Side-chain replacements in a minibinder against 3-methylmercaptopropionyl-CoA ligase

A proline in a surface loop marks this site on the bacterial enzyme 3-methylmercaptopropionyl-CoA ligase. A helix of the 85-residue minibinder rests against it, while a binder strand runs past nearby acidic and nonpolar residues.

Target sequence: MGYFDEDGFLYLCDRAKDMIISGGVNIYPAEIEGELAKMPGVADCAVFGIPDEEYGEAVCAVVQPMPGIELSEAEVKAFLRGQVAGYKVPKRVDLAAELPREDSGKIFKRKLREPFWAGMERRI

Starting binder sequence: SPEGFEILSLEPIEEEREEVEFRVRVRLDRVSVEILARVIERVYERLEREYGFYRRQIYGMSKRPEKAGNGYNLTITVRARRPNQ

Here is the predicted structure of the unmutated complex.
Amino acid sequence: MGYFDEDGFLYLCDRAKDMIISGGVNIYPAEIEGELAKMPGVADCAVFGIPDEEYGEAVCAVVQPMPGIELSEAEVKAFLRGQVAGYKVPKRVDLAAELPREDSGKIFKRKLREPFWAGMERRI
Amino acid sequence: SPEGFEILSLEPIEEEREEVEFRVRVRLDRVSVEILARVIERVYERLEREYGFYRRQIYGMSKRPEKAGNGYNLTITVRARRPNQ
């Protein structure tokens, strides 16, 4: 699964269900994750959609800071405002010392995402 | 190091038609936002000079720190898209 950016480069996504639809606009977590990974104090992150009354879905990021670095939601949002369009800036940012990972080392995004969607019918 | 870090290696580890993945190994004397920002800028500079990849082509830069002695060993995985031909 993948998409082409404005310059015609192909980006590979794991699955179509990773796409966030907010207010009818498609948002790809990989774009936001890529920018967050460039933030100096960020070691890694995961971006996914969460339920939102106004837009159907909203962008959520879980950010793992580098050891000894304190980051705030406000700092992460401020950094992203300089990197992506405003509607792509996460509505919610959680900080976590560790991110769940599969044996491959890949972030186990479903474990982070599922609690927000518990009891909802538009999952997967 | 006077800069607080040293880049030990920077090399491609996976090459595909439309993207290249680099592994950068860095020794950090300490962790600070200032030092990490300098590391990132140095990585951009080296990718441009040594491989012809500009920062616009970099779309991922995940970092894995490991405590080592009085500092950290940092592995950065960089994902870059190939330039249009």

The proline is target Pro40. All structures, and all effects on binding, are computational predictions rather than measurements. Each step is compared with the baseline, the best design up to that point. Replaced residues belong to the binder, and their contact partners belong to the target.

Step 1. I58L/R82A changes two loop residues: Ile58, whose backbone hydrogen-bonds to Lys38, and Arg82, which has no steady partner. The predicted effect is strongly negative, and no reliable binding pose remains. Leucine could make the same backbone bond, so the contacts do not explain the loss.

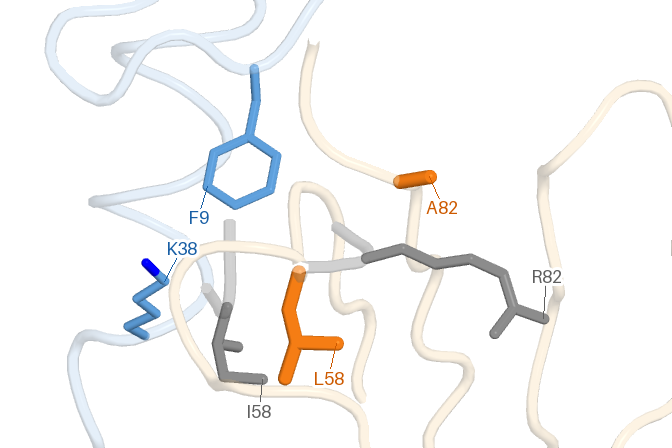
I58L/R82A near target Phe9 and Lys38, with old side chains gray, new ones orange and target residues blue. These views use one predicted model apiece and draw its polar contacts as dashes; the description keeps to bonds found in a majority of the models.

Step 2. L36E/R56L/Y72H replaces helix residue Leu36, packed against Pro40 and Met66, loop residue Arg56, salt-bridged to Asp7, and strand residue Tyr72, resting on Pro67. A large negative effect is predicted, with the binder's placement uncertain. Putting a charge on a nonpolar patch while removing an ion pair may account for it.

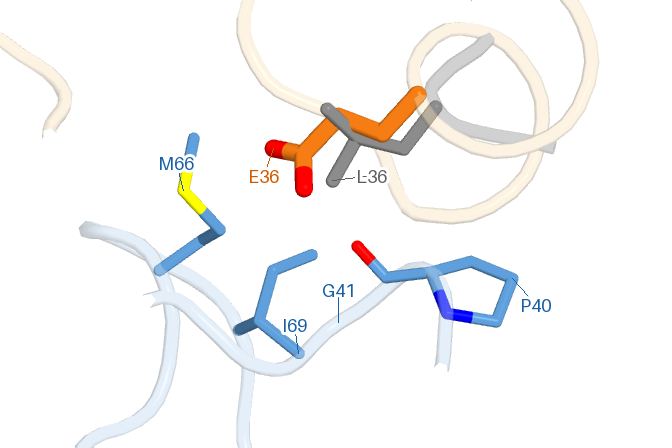
L36E, overlaid on the earlier pose, near target Pro40, Met66 and Ile69.

Step 3. In I40L/I58S/R81F, helix residue Ile40 starts against Pro40, Ile58 has its backbone bond to Lys38, and strand residue Arg81 hydrogen-bonds to Tyr11. The predicted effect is sharply negative, leaving no dependable pose. Phenylalanine cannot keep arginine's hydrogen bond, though either of the other replacements could contribute.

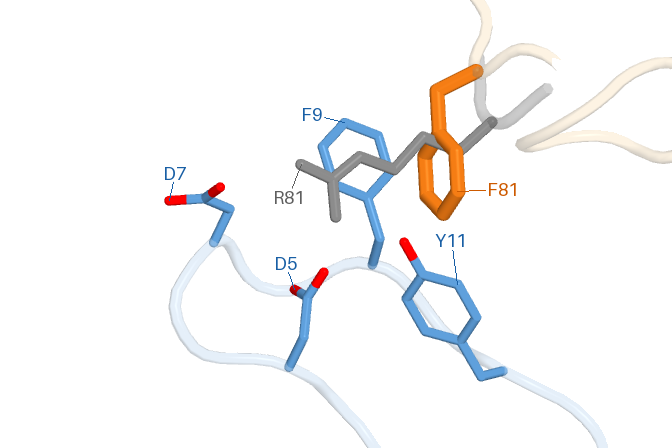
R81F, overlaid on the earlier pose, near target Asp5, Asp7, Phe9 and Tyr11.

Step 4. M61L/R64E/R81F alters three strand residues. Met61 grazes Ala37, Arg64 pairs with Asp44 while lying near the like-charged Arg101, and Arg81 bonds to Tyr11. Again the predicted effect is strongly negative and the complex is unresolved. Glutamate might suit Arg101 but would repel Asp44, and the Tyr11 bond is also forfeited.

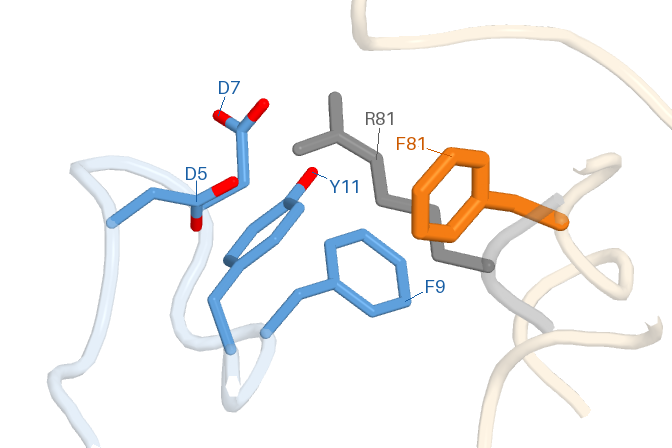
R81F, superposed on the earlier pose, beside target Asp5, Asp7, Phe9 and Tyr11.

Step 5. I58W/K63I/N84F replaces Ile58 beside Lys38, the unengaged loop residue Asn84, and strand residue Lys63. The lysine hydrogen-bonds to the backbone of Ala37, Met39 and Val42, packs against Met66, and pairs main chain to main chain with Ala43. The predicted effect is large and negative, with no trustworthy pose. Isoleucine has no amine to offer those backbone carbonyls, a plausible cause, although two bulky aromatics arrive with it.

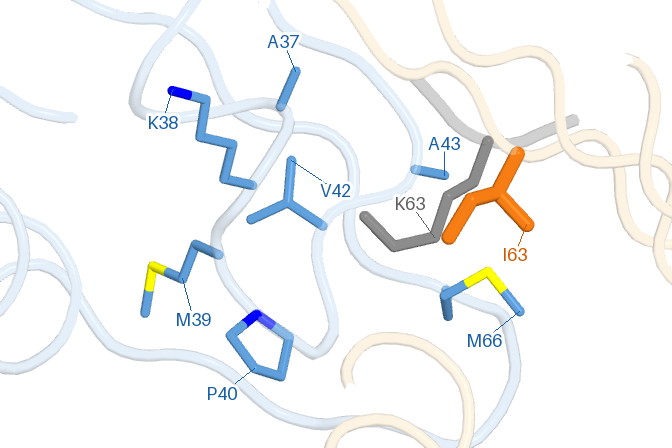
K63I among target Ala37, Met39, Val42, Ala43 and Met66.

Step 6. R56K/S62R/N84I changes Arg56, the partner of Asp7, strand residue Ser62, which only brushes Ala37, Ala43 and Asp44, and the free Asn84. The predicted effect is strongly positive, and this variant becomes the baseline. Arg62 forms salt bridges with Glu33 and Asp44, packs along Asp44 and hydrogen-bonds to the Cys45 backbone. Ile84 meets Leu10, and Lys56 lies against Phe9 instead of pairing with Asp7. A long cation reaching acids that serine could not is a likely contributor, but no replacement is tested alone.

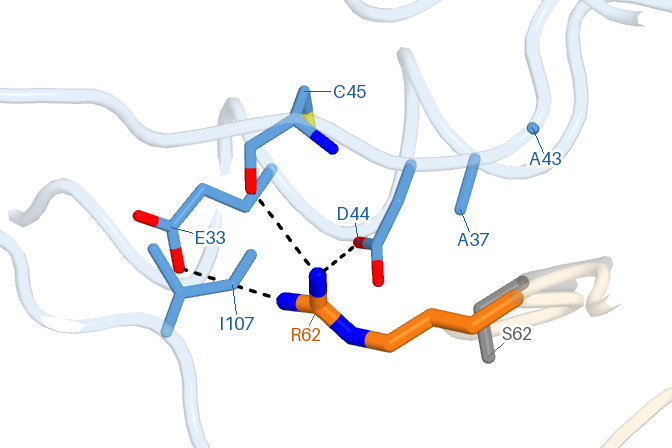
S62R with target Glu33, Asp44 and Cys45.

Step 7. L36N/R81M replaces Leu36, on Pro40 and Met66, and Arg81, which now packs against Tyr11. The prediction shows a large negative effect. Asn36 keeps both neighbors and adds a hydrogen bond to the Pro40 backbone, whereas Met81 has no lasting contact. The new bond apparently cannot offset reduced nonpolar burial, the lost Tyr11 contact, or both.

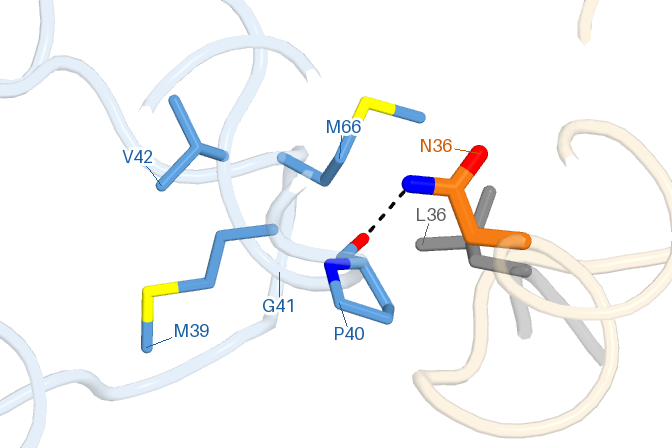
L36N beside target Pro40 and Met66.

Step 8. A37R/Y72V alters helix residue Ala37, against Pro40, and Tyr72, against Pro67. The predicted effect is negative, though more moderate. Arg37 still touches Pro40, but Val72 leaves the interface. Elsewhere, binder Lys63 gains contact with Pro40 and binder Ile84 loses Leu10. Valine is probably too short to cover Pro67, and the arginine finds no charged partner.

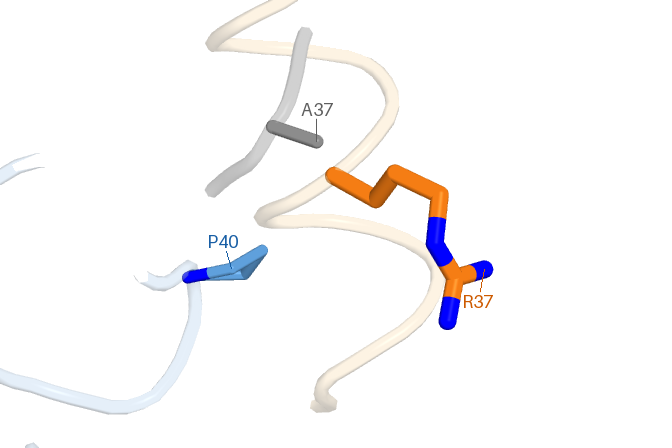
A37R next to target Pro40.

Step 9. L28F/Y44K/K56E changes strand residue Leu28 and helix residue Tyr44, in marginal contact with Met66 and Lys38 respectively, and Lys56, on Phe9. The predicted effect is heavily negative, and the binder has no settled position. Repulsion may be involved, since the replacements put an acid near target Asp7 and a base near target Lys38.

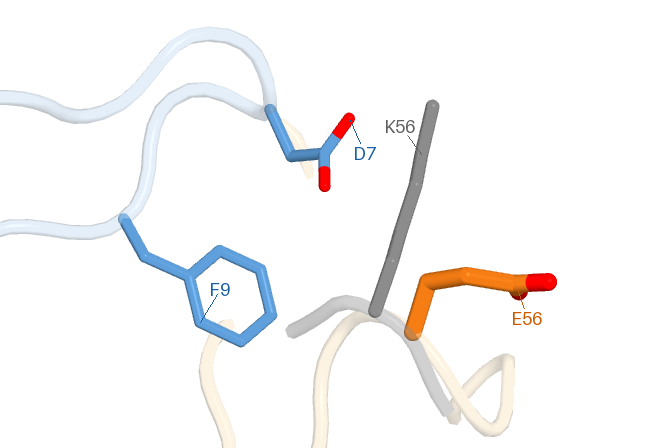
K56E near target Asp7 and Phe9.

Step 10. V33K/I58R replaces helix residue Val33, packed on Ile69, and Ile58, backbone-bonded to Lys38. A strongly negative effect is predicted, and the pose shifts. Lys33 keeps Ile69, bonds to the Glu70 backbone and pairs with Glu75, while Arg58 lies against Asp7. Binder Tyr59 takes over the bond to Lys38, binder Met61 packs on that lysine, and binder Leu36 reaches Ile69. However, binder Val31 loses Met66, and binder Arg62 loses its Glu33 salt bridge and its packing on Asp44. The new contacts seem to come at the expense of more useful ones.

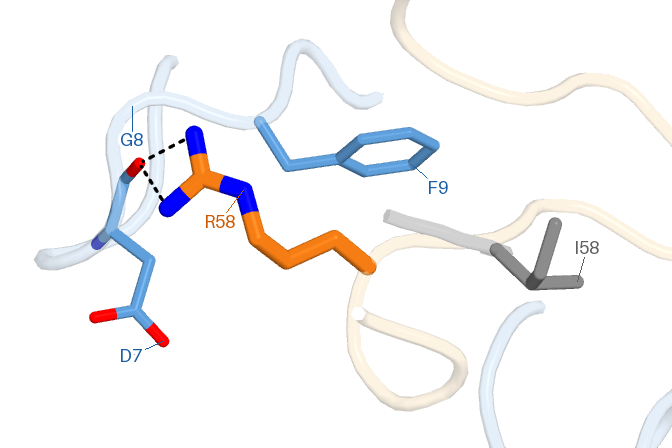
I58R near target Asp7, Gly8 and Phe9, with the old binder overlaid on the new pose.

Step 11. Y59F/R62F/K63Q alters one strand. Tyr59 skims Gly34 and Lys38, Arg62 bridges Glu33 and Asp44, and Lys63 bonds to the backbone around Pro40. The predicted effect is severely negative, without a credible pose. Removing both positive charges from beside acids and carbonyls is the probable reason.

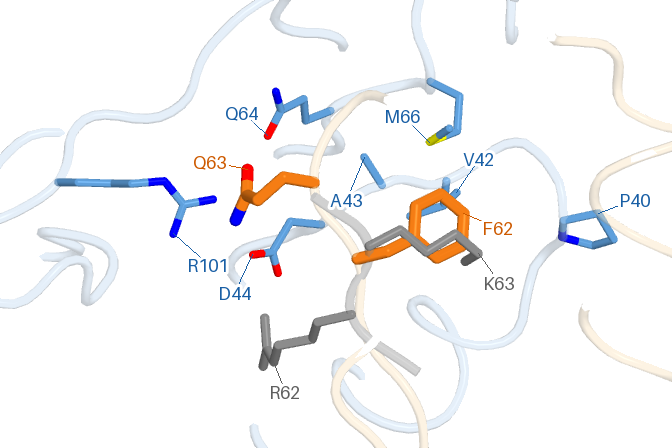
R62F/K63Q, overlaid on the earlier pose, near target Pro40, Val42, Ala43 and Asp44.

Step 12. Y59K/K63A/Y72L replaces Tyr59, lightly touching Gly34 and Lys38, Lys63, with its backbone partners, and Tyr72, on Pro67. Here the predicted effect is strongly negative and the docking is uncertain. Alanine cannot reach the carbonyls, and the loss of the ring over Pro67 may add to the cost.

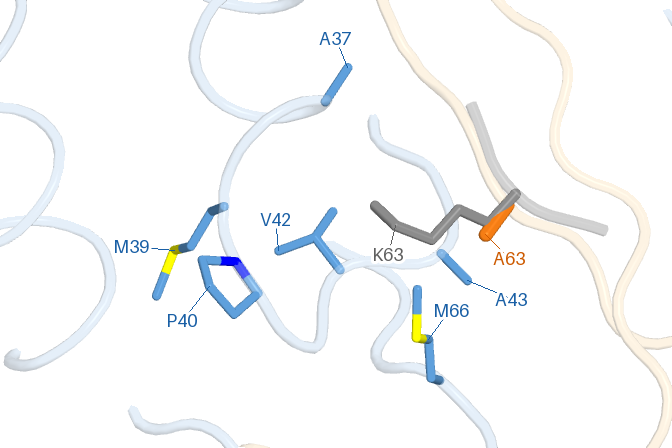
K63A near target Ala37, Met39, Val42 and Ala43.

Step 13. L36M/K63I/R64Y changes Leu36, on Pro40 and Met66, the hydrogen-bonding Lys63, and Arg64, whose only notable neighbor is now Arg101. The model predicts a large negative effect and cannot place the binder reliably. Any relief of repulsion from Arg101 is outweighed, plausibly by the missing lysine amine.

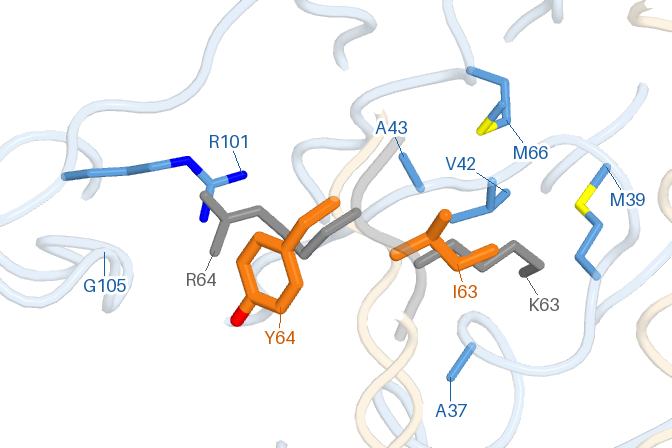
K63I/R64Y near target Ala37, Met39, Val42 and Arg101.

Step 14. L28V/R62I/P65M replaces Leu28, at the edge of Met66, Arg62, paired with Glu33 and Asp44, and strand residue Pro65, against Met66 and Pro67. The predicted effect is strongly negative, and no clear pose emerges. Isoleucine cannot form the salt bridges, and removing the proline may loosen the local backbone.

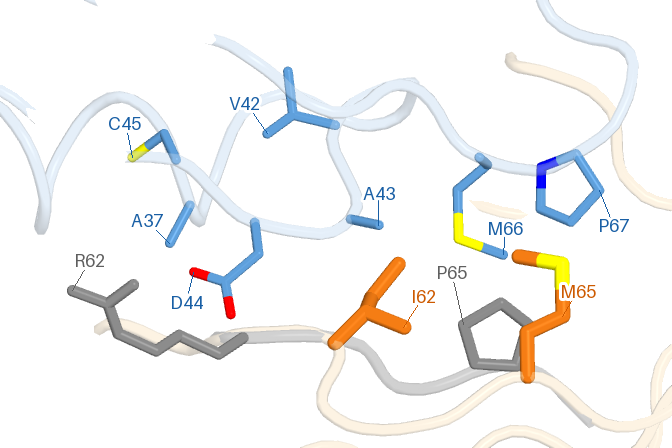
R62I/P65M, overlaid on the earlier pose, near target Asp44, Cys45, Met66 and Pro67.

Step 15. V33Q/I40V alters two helix residues, Val33 on Ile69 and Ile40 on Pro40. The predicted effect is positive, and the variant is adopted as the baseline. Both new side chains keep their partners. Binder Glu18, Leu36 and Lys63 gain packing with Leu10, Ile69 and Pro40 respectively, while binder Val31 loses Met66. The helix may sit more snugly, but the contacts do not show which replacement helps.

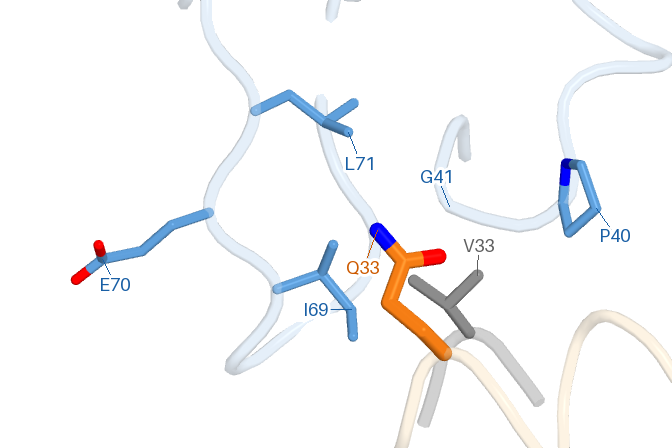
V33Q near target Ile69, Glu70 and Leu71.

Step 16. Y72F/L74K changes the strand residues Tyr72, on Pro67, and Leu74, on Met66. A large negative effect is predicted, with no secure pose. Phenylalanine preserves the ring, so a charge placed against Met66 is the likelier cause, though the tyrosine hydroxyl could also matter.

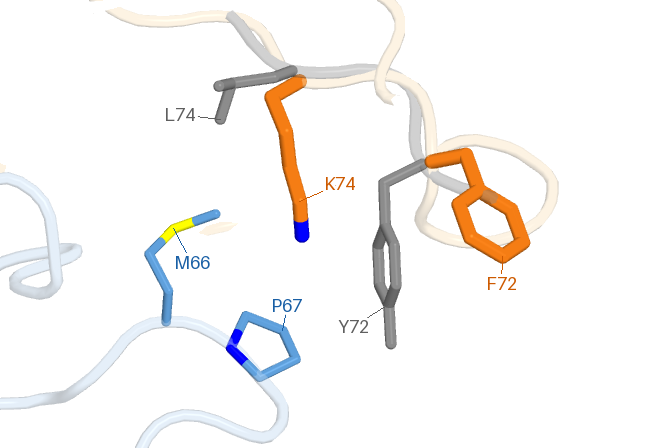
Y72F/L74K, overlaid on the earlier pose, beside target Met66 and Pro67.

Step 17. A37M/Y59S/K63L replaces Ala37, against Pro40, Tyr59, now packed on Tyr11, and Lys63, still bonded to the target backbone. The predicted effect is strongly negative and the pose is indeterminate. Leucine lacks the amine, like every other substitute tried at 63, while serine gives up aromatic packing and methionine may crowd Pro40.

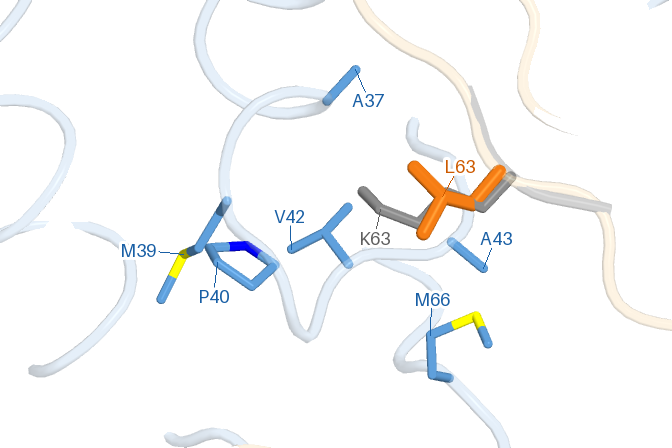
K63L, overlaid on the earlier pose, near target Ala37, Met39, Pro40 and Val42.

The best design is that of step 15, carrying V33Q/I40V/R56K/S62R/N84I. Its modelled interface is confident, and it is predicted to bind far better than the starting design.

Final binder sequence: SPEGFEILSLEPIEEEREEVEFRVRVRLDRVSQEILARVVERVYERLEREYGFYRKQIYGMRKRPEKAGNGYNLTITVRARRPIQ

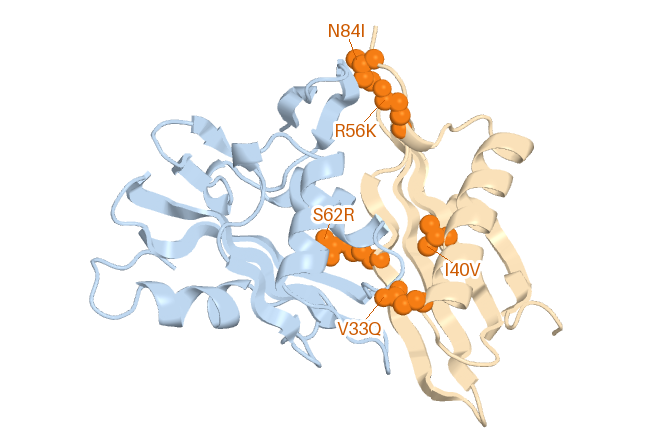
The final complex, with the target pale blue, the binder pale orange and side chains that differ from the start as orange spheres.

The predictions favor a binder strand with two adjacent cations: Arg62 for target Glu33 and Asp44, and Lys63 for the backbone of target Ala37, Met39 and Val42. Beside them, binder Leu36, Ala37, Val40, Pro65, Tyr72 and Leu74 give largely nonpolar cover to target Pro40, Met66 and Pro67, while a neutral Gln33 rests on target Ile69. On the other flank of the final model, binder Lys56 and Arg81 pair with target Asp7 and Asp5 respectively. Arg81 also bonds to target Tyr11, and binder Ile84 packs on target Phe4 and Leu10.

The predictions disfavor uncharged residues in place of Arg62, Lys63 or Arg81, polar or charged residues at binder positions 36 and 74, an acid at 56, and changes to Ile58 or Tyr72. Because every step combines replacements, these preferences are inferences from grouped changes.